An arginine near the start of a helix stands out at this site on a Bacillus phage protein, flanked by alanines and leucines. The binder is a nanobody, numbered sequentially along its chain. All structures and binding effects here are inferred by computation, not observed.

Target: MDILGLDPRALATLGALEYTNRRNKLIEDSEKNIYECKEIKEILQSLPKEKQIEVLENQAHFEAVAKMIEQNNLILLEQMKALQLIQK

Starting nanobody: QVQLVESGGGLVQAGGSLRLSCAASGLTISNYILGWFRQAPGKEREFVAAIIRESLRKYADSVKGRFTISRDNSKNTQYLQMNSLKPEDTAVYYCAAVDLSDRSANPDFDYWGQGTQVTVSS

Modelled complex:
């Protein structure tokens, strides 16, 4: 059966892979004191290390979801273009 | 019966290259998500590369720019080209596949090969 966008298994797999990459990057950066801004740095550094990791993992989770949506939209655009070519 | 069989592993000097192959039987790779994982001694298995769709490929940040995943549907085989190898790339490499006909949101890979050893000496 044809489906618009990405299959559920493909979305879930993409999300897991994006989460892993983003989580590793955020944690690696935090070990080097690299943060998006001064305010975020101050908030995180006021927390125990375990809590800092939890905050960064939550950020990676939401960013992975955003990537899933972005990729699904790109696939939908490709499918719309293909349908117009077939119809012509 | 689904089988995934890796080949092409071995010993290589740092800075060198290897090409891993994963021949599939019992499935048609064009209908699957394809991937490579690796496991170094004393570490958990980690993601290396995946083909999610024809135009959508993902890599672990540690291998981006050095490794390239590809496939040849006519040979029912996927590949991992590994360039600029480093000692930290030493691991057992596994190929894997996800059946897209299962509509669940399960992110786990369904099928796994037995693995091939890659050893990078300094």
């Amino acid at each position: 059966m044809d489906i618009l966008g990405l299959d559920p298994r493909a979305l879930a797999t993409l999300g897991a892979l994006e989460y892993t990459n983003r989580r590793n990057k955020l944690i690696e950066d935090s070990e080097k004191n690299i943060y998006e801004c001064k305010e975020i740095k101050e908030i995180l550094q006021s927390l125990p290390k375990e809590k800092q990791i939890e905050v960064l993992e939550n950020q990676a989770h939401f960013e992975a979801v955003a990537k899933m949506i972005e990729q699904n939209n790109l696939i939908l655009l490709e499918q719309m273009k293909a349908l117009q070519l077939i119809q012509k | 019966q689904v089988q995934l069989v890796e080949s092409g592993g071995g010993l290589v000097q740092a800075g060198g290259s290897l090409r891993l192959s994963c021949a599939a039987s019992g499935l048609t790779i064009s209908n699957y998500i394809l991937g490579w994982f690796r496991q170094a001694p004393g570490k958990e298995r980690e993601f290396v590369a995946a083909i999610i769709r024809e135009s959508l490929r993902k890599y672990a940040d540690s291998v981006k720019g050095r490794f390239t995943i590809s496939r040849d549907n006519s040979k029912n085989t996927q590949y991992l080209q590994m360039n600029s190898l480093k000692p930290e790339d030493t691991a057992v490499y596994y190929c894997a596949a996800v059946d897209l006909s299962d509509r669940s949101a399960n992110p786990d890979f369904d099928y796994w090969g037995q693995g091939t050893q890659v050893t990078v000496s300094s």

Initially, the binder's CDR3 loop surrounds target Arg9, while CDR1, CDR2 and the framework lie along the helix beyond it. Every edit is to the binder, and each mutant is compared with the current lead, the best design so far.

## Mutant 1

Problem: Do isoleucine 52 to valine, aspartate 99 to serine and serine 104 to glycine reduce affinity?

Solution: Yes, predicted affinity falls. The shorter Val52 in CDR2 reaches target Ala10 but no longer Leu14. In CDR3, positions 99 and 104 lose their backbone hydrogen bonds to target Arg9, and Asp110 loses its salt bridge there. The starting design remains the current lead.

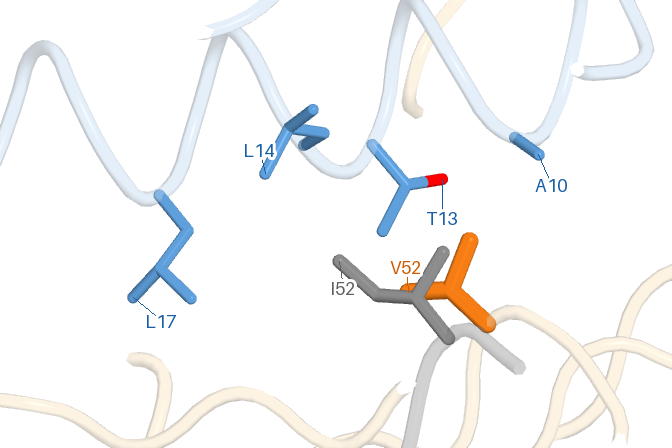
Isoleucine 52 to valine near target Ala10, Thr13 and Leu14, with the old side chain gray, the new orange and the target blue. Each close-up shows one of several predicted models, with close polar atoms joined by dashes; some don't hold up in repeat predictions, and the text doesn't count them.

## Mutant 2

Problem: Lysine 58 to histidine and tyrosine 59 to glutamine: keep or toss?

Solution: Toss; modelled binding worsens. His58 in CDR2 trades a salt bridge with target Glu18 for a hydrogen bond, and packs against Leu17 instead of Leu14. Position 59 loses its backbone hydrogen bond to target Asn21. Either change could be responsible.

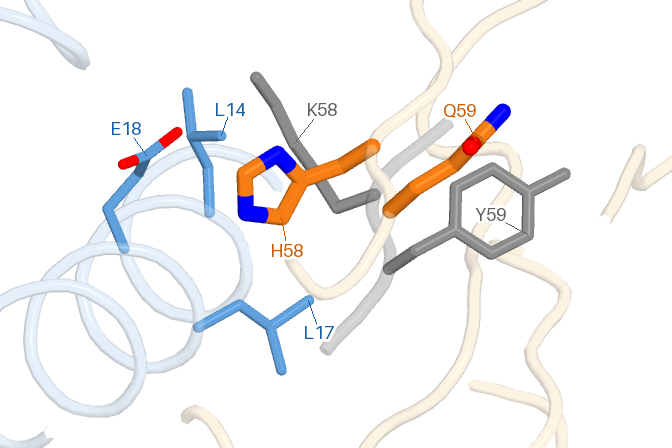
Lysine 58 to histidine and tyrosine 59 to glutamine near target Leu14, Leu17 and Glu18.

## Mutant 3

Problem: Tighter or looser binding after lysine 58 to valine and phenylalanine 109 to proline?

Solution: Tighter, by prediction, and both edits carry forward. Val58 gives up the salt bridge to target Glu18, and Pro109 leaves target Thr13. Meanwhile, binder Arg53 pairs with target Asp7, Leu100 packs against that aspartate, and Pro107 reaches target Thr13. The gain may come from the loops resettling.

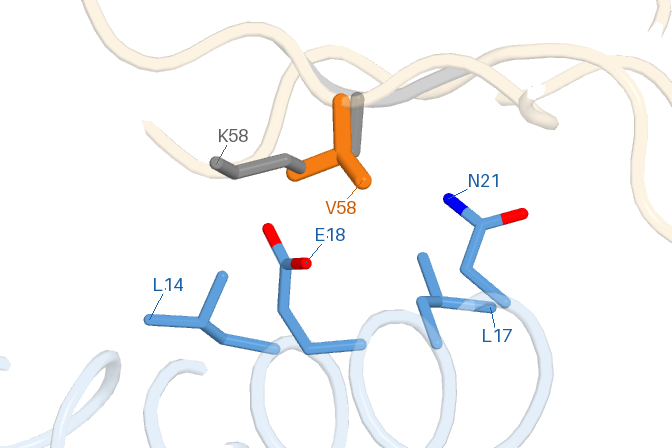
Lysine 58 to valine near target Leu14, Leu17, Glu18 and Asn21.

## Mutant 4

Problem: Do valine 98 to leucine, alanine 105 to leucine and proline 107 to valine make the binder stickier?

Solution: Yes, it is predicted to be stickier, and these CDR3 edits join the current lead. Leu105 packs against target Pro8 and Ala12, which alanine only grazed, plausibly burying more nonpolar surface. Leu98 retains contact with target Arg9, and Val107 with target Ala12, Thr13 and Ala16. No edit can be credited alone.

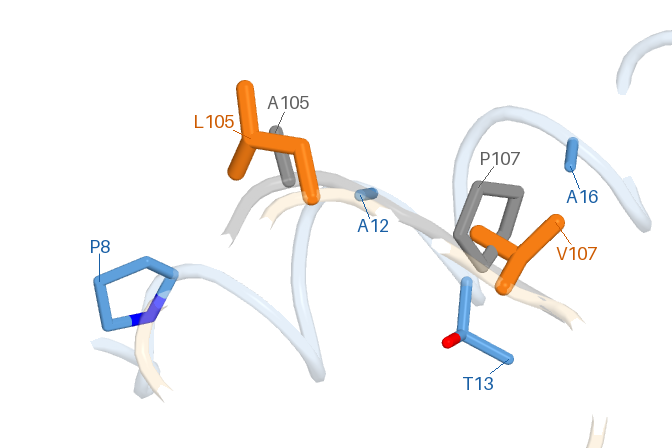
Proline 107 to valine and alanine 105 to leucine near target Pro8, Ala12, Thr13 and Ala16.

## Mutant 5

Problem: What is the net effect of tyrosine 59 to leucine, leucine 100 to tyrosine and aspartate 108 to glutamine?

Solution: A net loss in computed binding. Leu59 preserves the backbone bond to target Asn21. Tyr100, however, only skims target Asp7 and Ala10, where leucine packed, and position 108 loses its backbone bond to target Arg9. These CDR3 losses are the likelier cause.

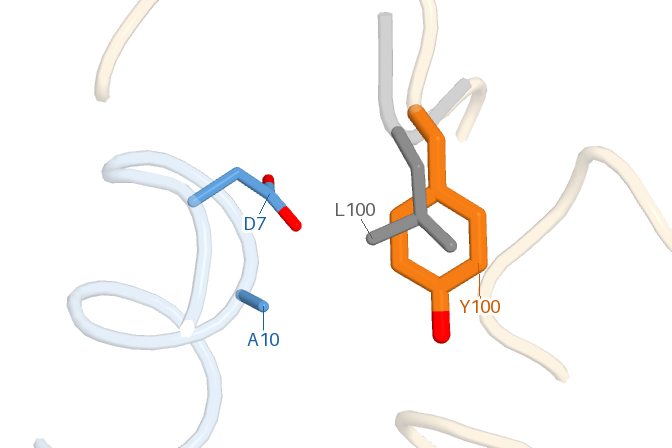
Leucine 100 to tyrosine near target Asp7 and Ala10.

## Mutant 6

Problem: Do leucine 100 to glycine, valine 107 to proline and proline 109 to phenylalanine reduce affinity?

Solution: Yes, modelled affinity drops. Gly100 has no side chain to rest on target Asp7 and Ala10. Pro107 keeps target Ala16 but lets go of Ala12 and Thr13, and Phe109 adds no lasting contact. Binder Lys64 also nears target Lys67, a possible repulsion.

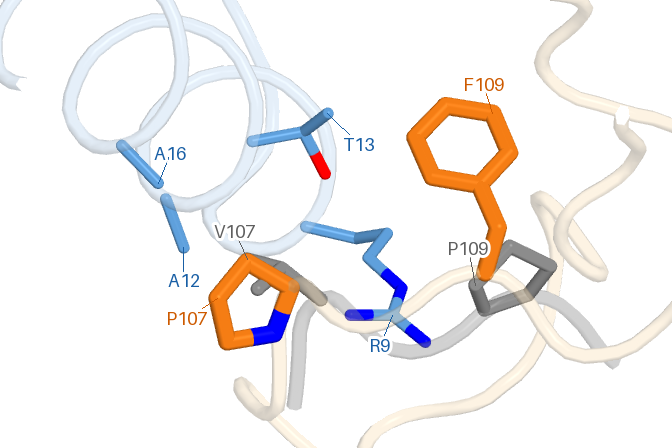
Valine 107 to proline and proline 109 to phenylalanine near target Arg9, Ala12, Thr13 and Ala16.

## Mutant 7

Problem: Isoleucine 52 to proline, arginine 53 to lysine and leucine 98 to isoleucine: keep or toss?

Solution: Toss; predicted binding worsens sharply. Pro52 loses the packing against target Ala10 and Leu14, and its ring may distort CDR2. Lys53, though still positive, forms no salt bridge with target Asp7. Ile98 still rests on target Arg9.

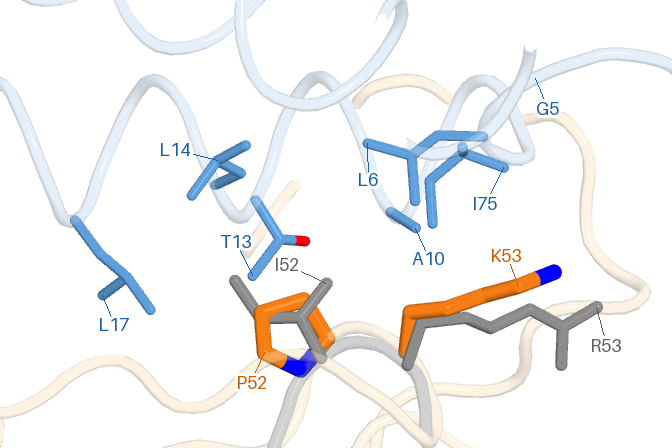
Arginine 53 to lysine and isoleucine 52 to proline near target Leu6, Ala10, Leu14 and Ile75.

## Mutant 8

Problem: Tighter or looser after arginine 53 to glutamine, valine 58 to tryptophan and aspartate 102 to tryptophan?

Solution: Looser, in the model. Trp58 leaves target Leu17, where valine now sits, for Leu14, Glu18, Lys67 and Gln71, and hydrogen-bonds to Glu18. Gln53 swaps the salt bridge with target Asp7 for a bond to its backbone, and Trp102 forfeits the salt bridge with target Arg9. The broader contact apparently cannot offset these losses.

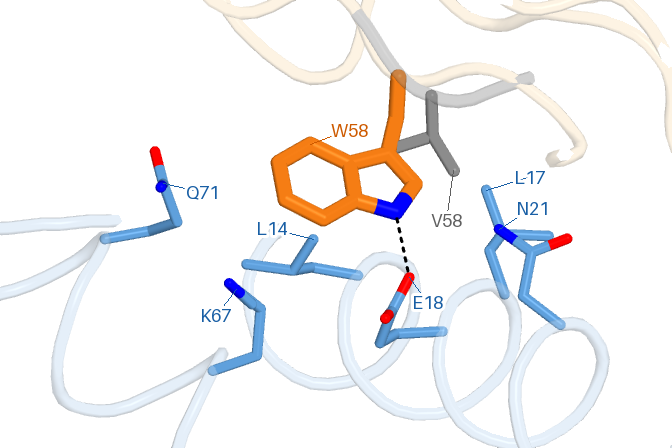
Valine 58 to tryptophan near target Leu14, Leu17, Glu18, Lys67 and Gln71.

## Mutant 9

Problem: Does isoleucine 33 to glutamate make the binder stickier?

Solution: No, it is predicted to be far less sticky. Ile33 in CDR1 packs against target Ala10 and Thr13, whereas glutamate finds no stable partner, even with Arg9 nearby. A charge is probably costly to bury against this largely nonpolar patch.

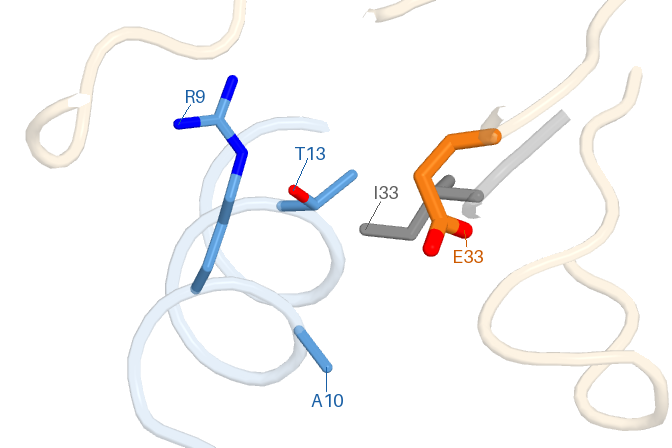
Isoleucine 33 to glutamate near target Arg9, Ala10 and Thr13.

## Mutant 10

Problem: What is the net effect of leucine 105 to glycine and valine 107 to proline?

Solution: Essentially none on computed binding, so the current lead stands. Gly105 only brushes target Pro8 and Ala12, and Pro107 holds just target Ala16. The contacts do not explain this tolerance, which cautions against crediting these positions for mutant 4's gain.

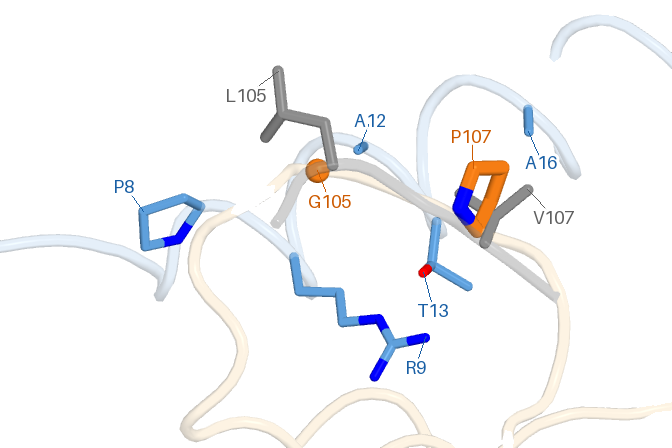
Valine 107 to proline and leucine 105 to glycine near target Pro8, Ala12, Thr13 and Ala16.

## Mutant 11

Problem: Do serine 104 to glycine, leucine 105 to methionine and aspartate 110 to threonine reduce affinity?

Solution: Yes, predicted affinity falls steeply. Neutral Thr110 cannot replace the salt bridge to target Arg9. Met105 loses the packing on target Pro8 and Ala12, while position 104 remains peripheral. Since mutant 10 tolerates lost packing at 105, the missing charge is a stronger suspect, though glycine may also loosen the loop.

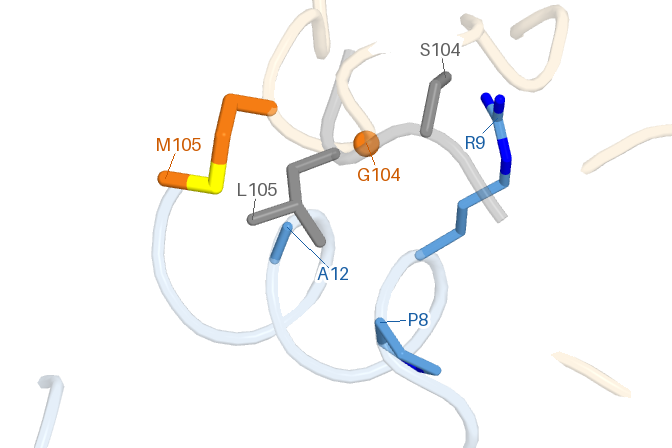
Leucine 105 to methionine and serine 104 to glycine near target Pro8, Arg9 and Ala12.

## Mutant 12

Problem: Isoleucine 33 to alanine and arginine 103 to serine: keep or toss?

Solution: Toss; binding is expected to weaken. Ala33 seems too short to reach target Ala10 and Thr13, while position 103 in CDR3 has no steady contact before or after. Together with mutant 9, this suggests that position 33 needs nonpolar bulk.

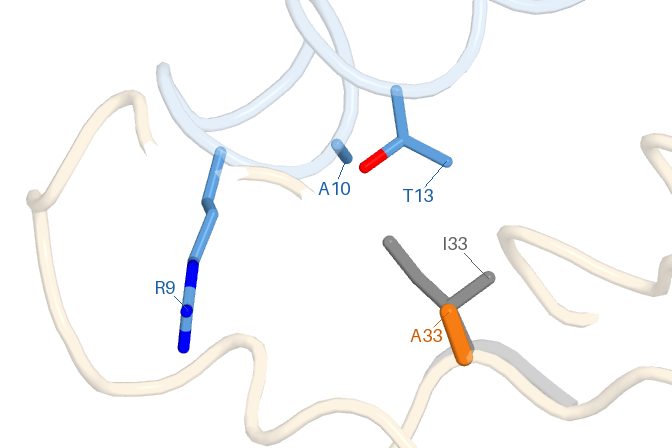
Isoleucine 33 to alanine near target Arg9, Ala10 and Thr13.

## Mutant 13

Problem: Tighter or looser after alanine 50 to valine?

Solution: Tighter, the model predicts, making this the current lead. Alanine in CDR2 hardly reaches target Leu17, but valine packs against it, probably filling a hydrophobic gap. The binder's framework Phe47 also gains contact with target Thr20 and Asn21.

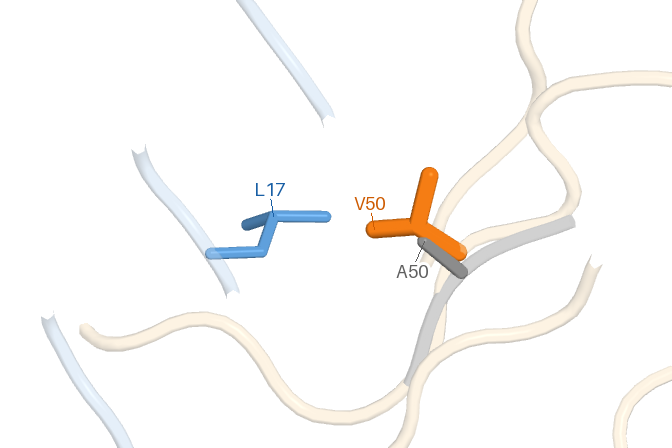
Alanine 50 to valine beside target Leu17.

## Mutant 14

Problem: Do leucine 56 to tyrosine, aspartate 99 to glycine and leucine 105 to glutamine make the binder stickier?

Solution: No, less sticky by prediction. Tyr56 in CDR2 keeps target Gln71 but exchanges Leu6 for Leu14. Polar Gln105 loses the packing on target Pro8 and Ala12. Gly99 retains the backbone bond to target Arg9, though it may add flexibility. The individual costs are unclear.

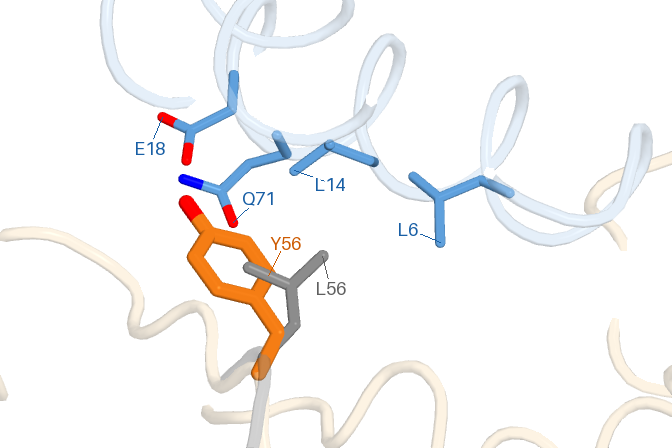
Leucine 56 to tyrosine near target Leu6, Leu14, Glu18 and Gln71.

## Mutant 15

Problem: What is the net effect of isoleucine 52 to asparagine, leucine 98 to arginine and valine 107 to proline?

Solution: A large predicted loss in binding, with no reliable docked arrangement from which to read contacts. Asn52 replaces a nonpolar group that covered target Ala10, Thr13 and Leu14, and Arg98 could repel target Arg9. Both are likelier causes than Pro107, which mutant 10 tolerates.

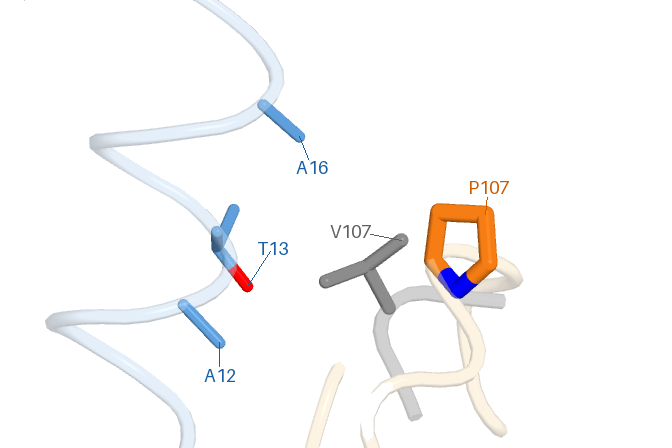
Valine 107 to proline near target Ala12, Thr13 and Ala16, with the mutant laid onto the earlier design's pose.

## Mutant 16

Problem: Do tyrosine 59 to isoleucine and leucine 100 to glycine reduce affinity?

Solution: No, modelled affinity holds about steady, and the current lead stays. Ile59 keeps the backbone bond to target Asn21. Gly100 sheds the packing on target Asp7 and Ala10, and binder Arg53 loses its salt bridge to Asp7. New contacts, from binder Arg53 to target Ile75 and binder Leu56 to target Leu14, may compensate.

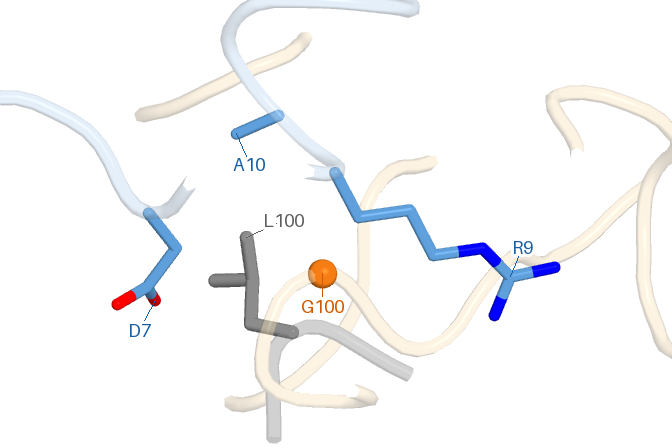
Leucine 100 to glycine near target Asp7, Arg9 and Ala10.

## Mutant 17

Problem: Tyrosine 59 to arginine: keep or toss?

Solution: Toss; computed binding is much worse. The backbone bond to target Asn21 disappears, and binder Ile33 leaves target Ala10. New framework contacts, including a salt bridge from binder Lys43 to target Glu28, suggest that the whole nanobody shifts. Why arginine causes this is unclear.

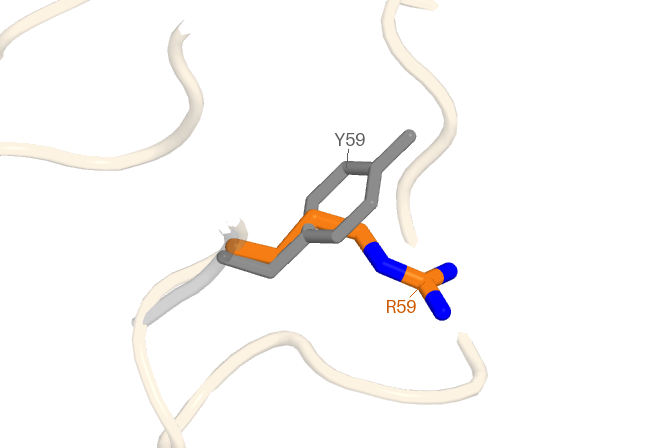
Tyrosine 59 to arginine, with the old binder laid onto the new pose and no target residue close enough to draw.

## Mutant 18

Problem: Tighter or looser after arginine 53 to aspartate, tyrosine 59 to lysine and aspartate 102 to proline?

Solution: Looser, by prediction. Asp53 loses the salt bridge to target Asp7 and may repel it, while Pro102 loses the one to target Arg9. Lys59 keeps the backbone bond to target Asn21, so positive charge alone seems not to explain mutant 17.

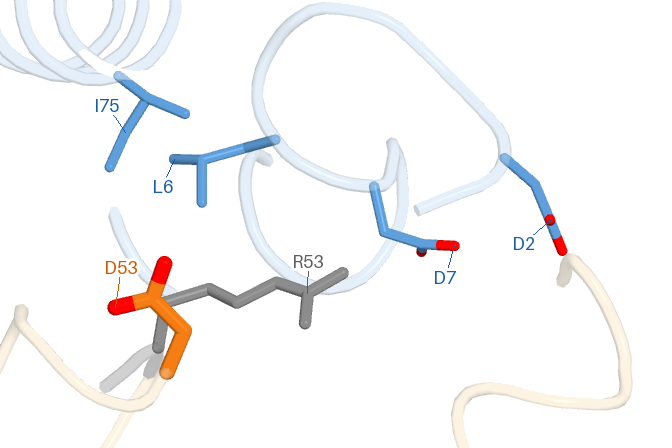
Arginine 53 to aspartate near target Asp2, Leu6, Asp7 and Ile75.

## What the target wants

The best design is mutant 13, predicted to bind far better than the start, with a confidently modelled interface. It combines the edits of mutants 3, 4 and 13.

Final nanobody: QVQLVESGGGLVQAGGSLRLSCAASGLTISNYILGWFRQAPGKEREFVAVIIRESLRVYADSVKGRFTISRDNSKNTQYLQMNSLKPEDTAVYYCAALDLSDRSLNVDPDYWGQGTQVTVSS

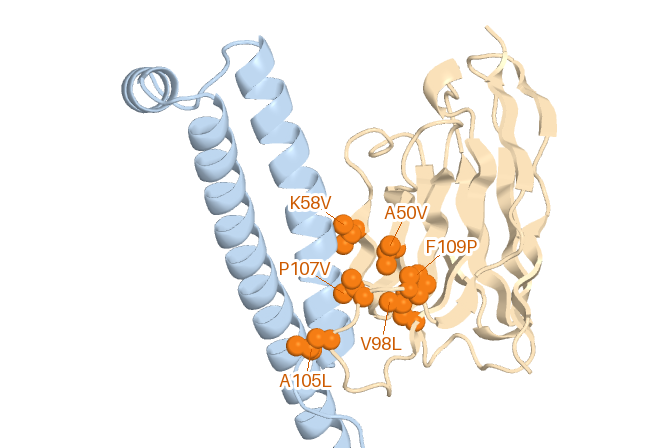
The final complex, with the target pale blue, the binder pale orange and side chains that differ from the start as orange spheres.

The predictions favor surrounding target Arg9 with acidic side chains at binder positions 102 and 110, backbone hydrogen bonds from 99, 106 and 108, and a nonpolar Leu98. Along the helix, they favor aliphatic side chains: Ile33 and Ile52 over target Ala10 and Thr13, and Val50 and Val58, with Phe47, around target Leu17. Only the benefit of Val50 is isolated by a single edit.

At the edges, the favored design pairs binder Arg53 with target Asp7 and bonds the backbone at 59 and 61 to target Asn21. The packing at binder positions 100, 105 and 107 appears more negotiable. The predictions argue against glutamate at 33 and arginine at 59 and, less directly, against smaller or polar residues at 33 and 52 or removing the acids beside target Arg9.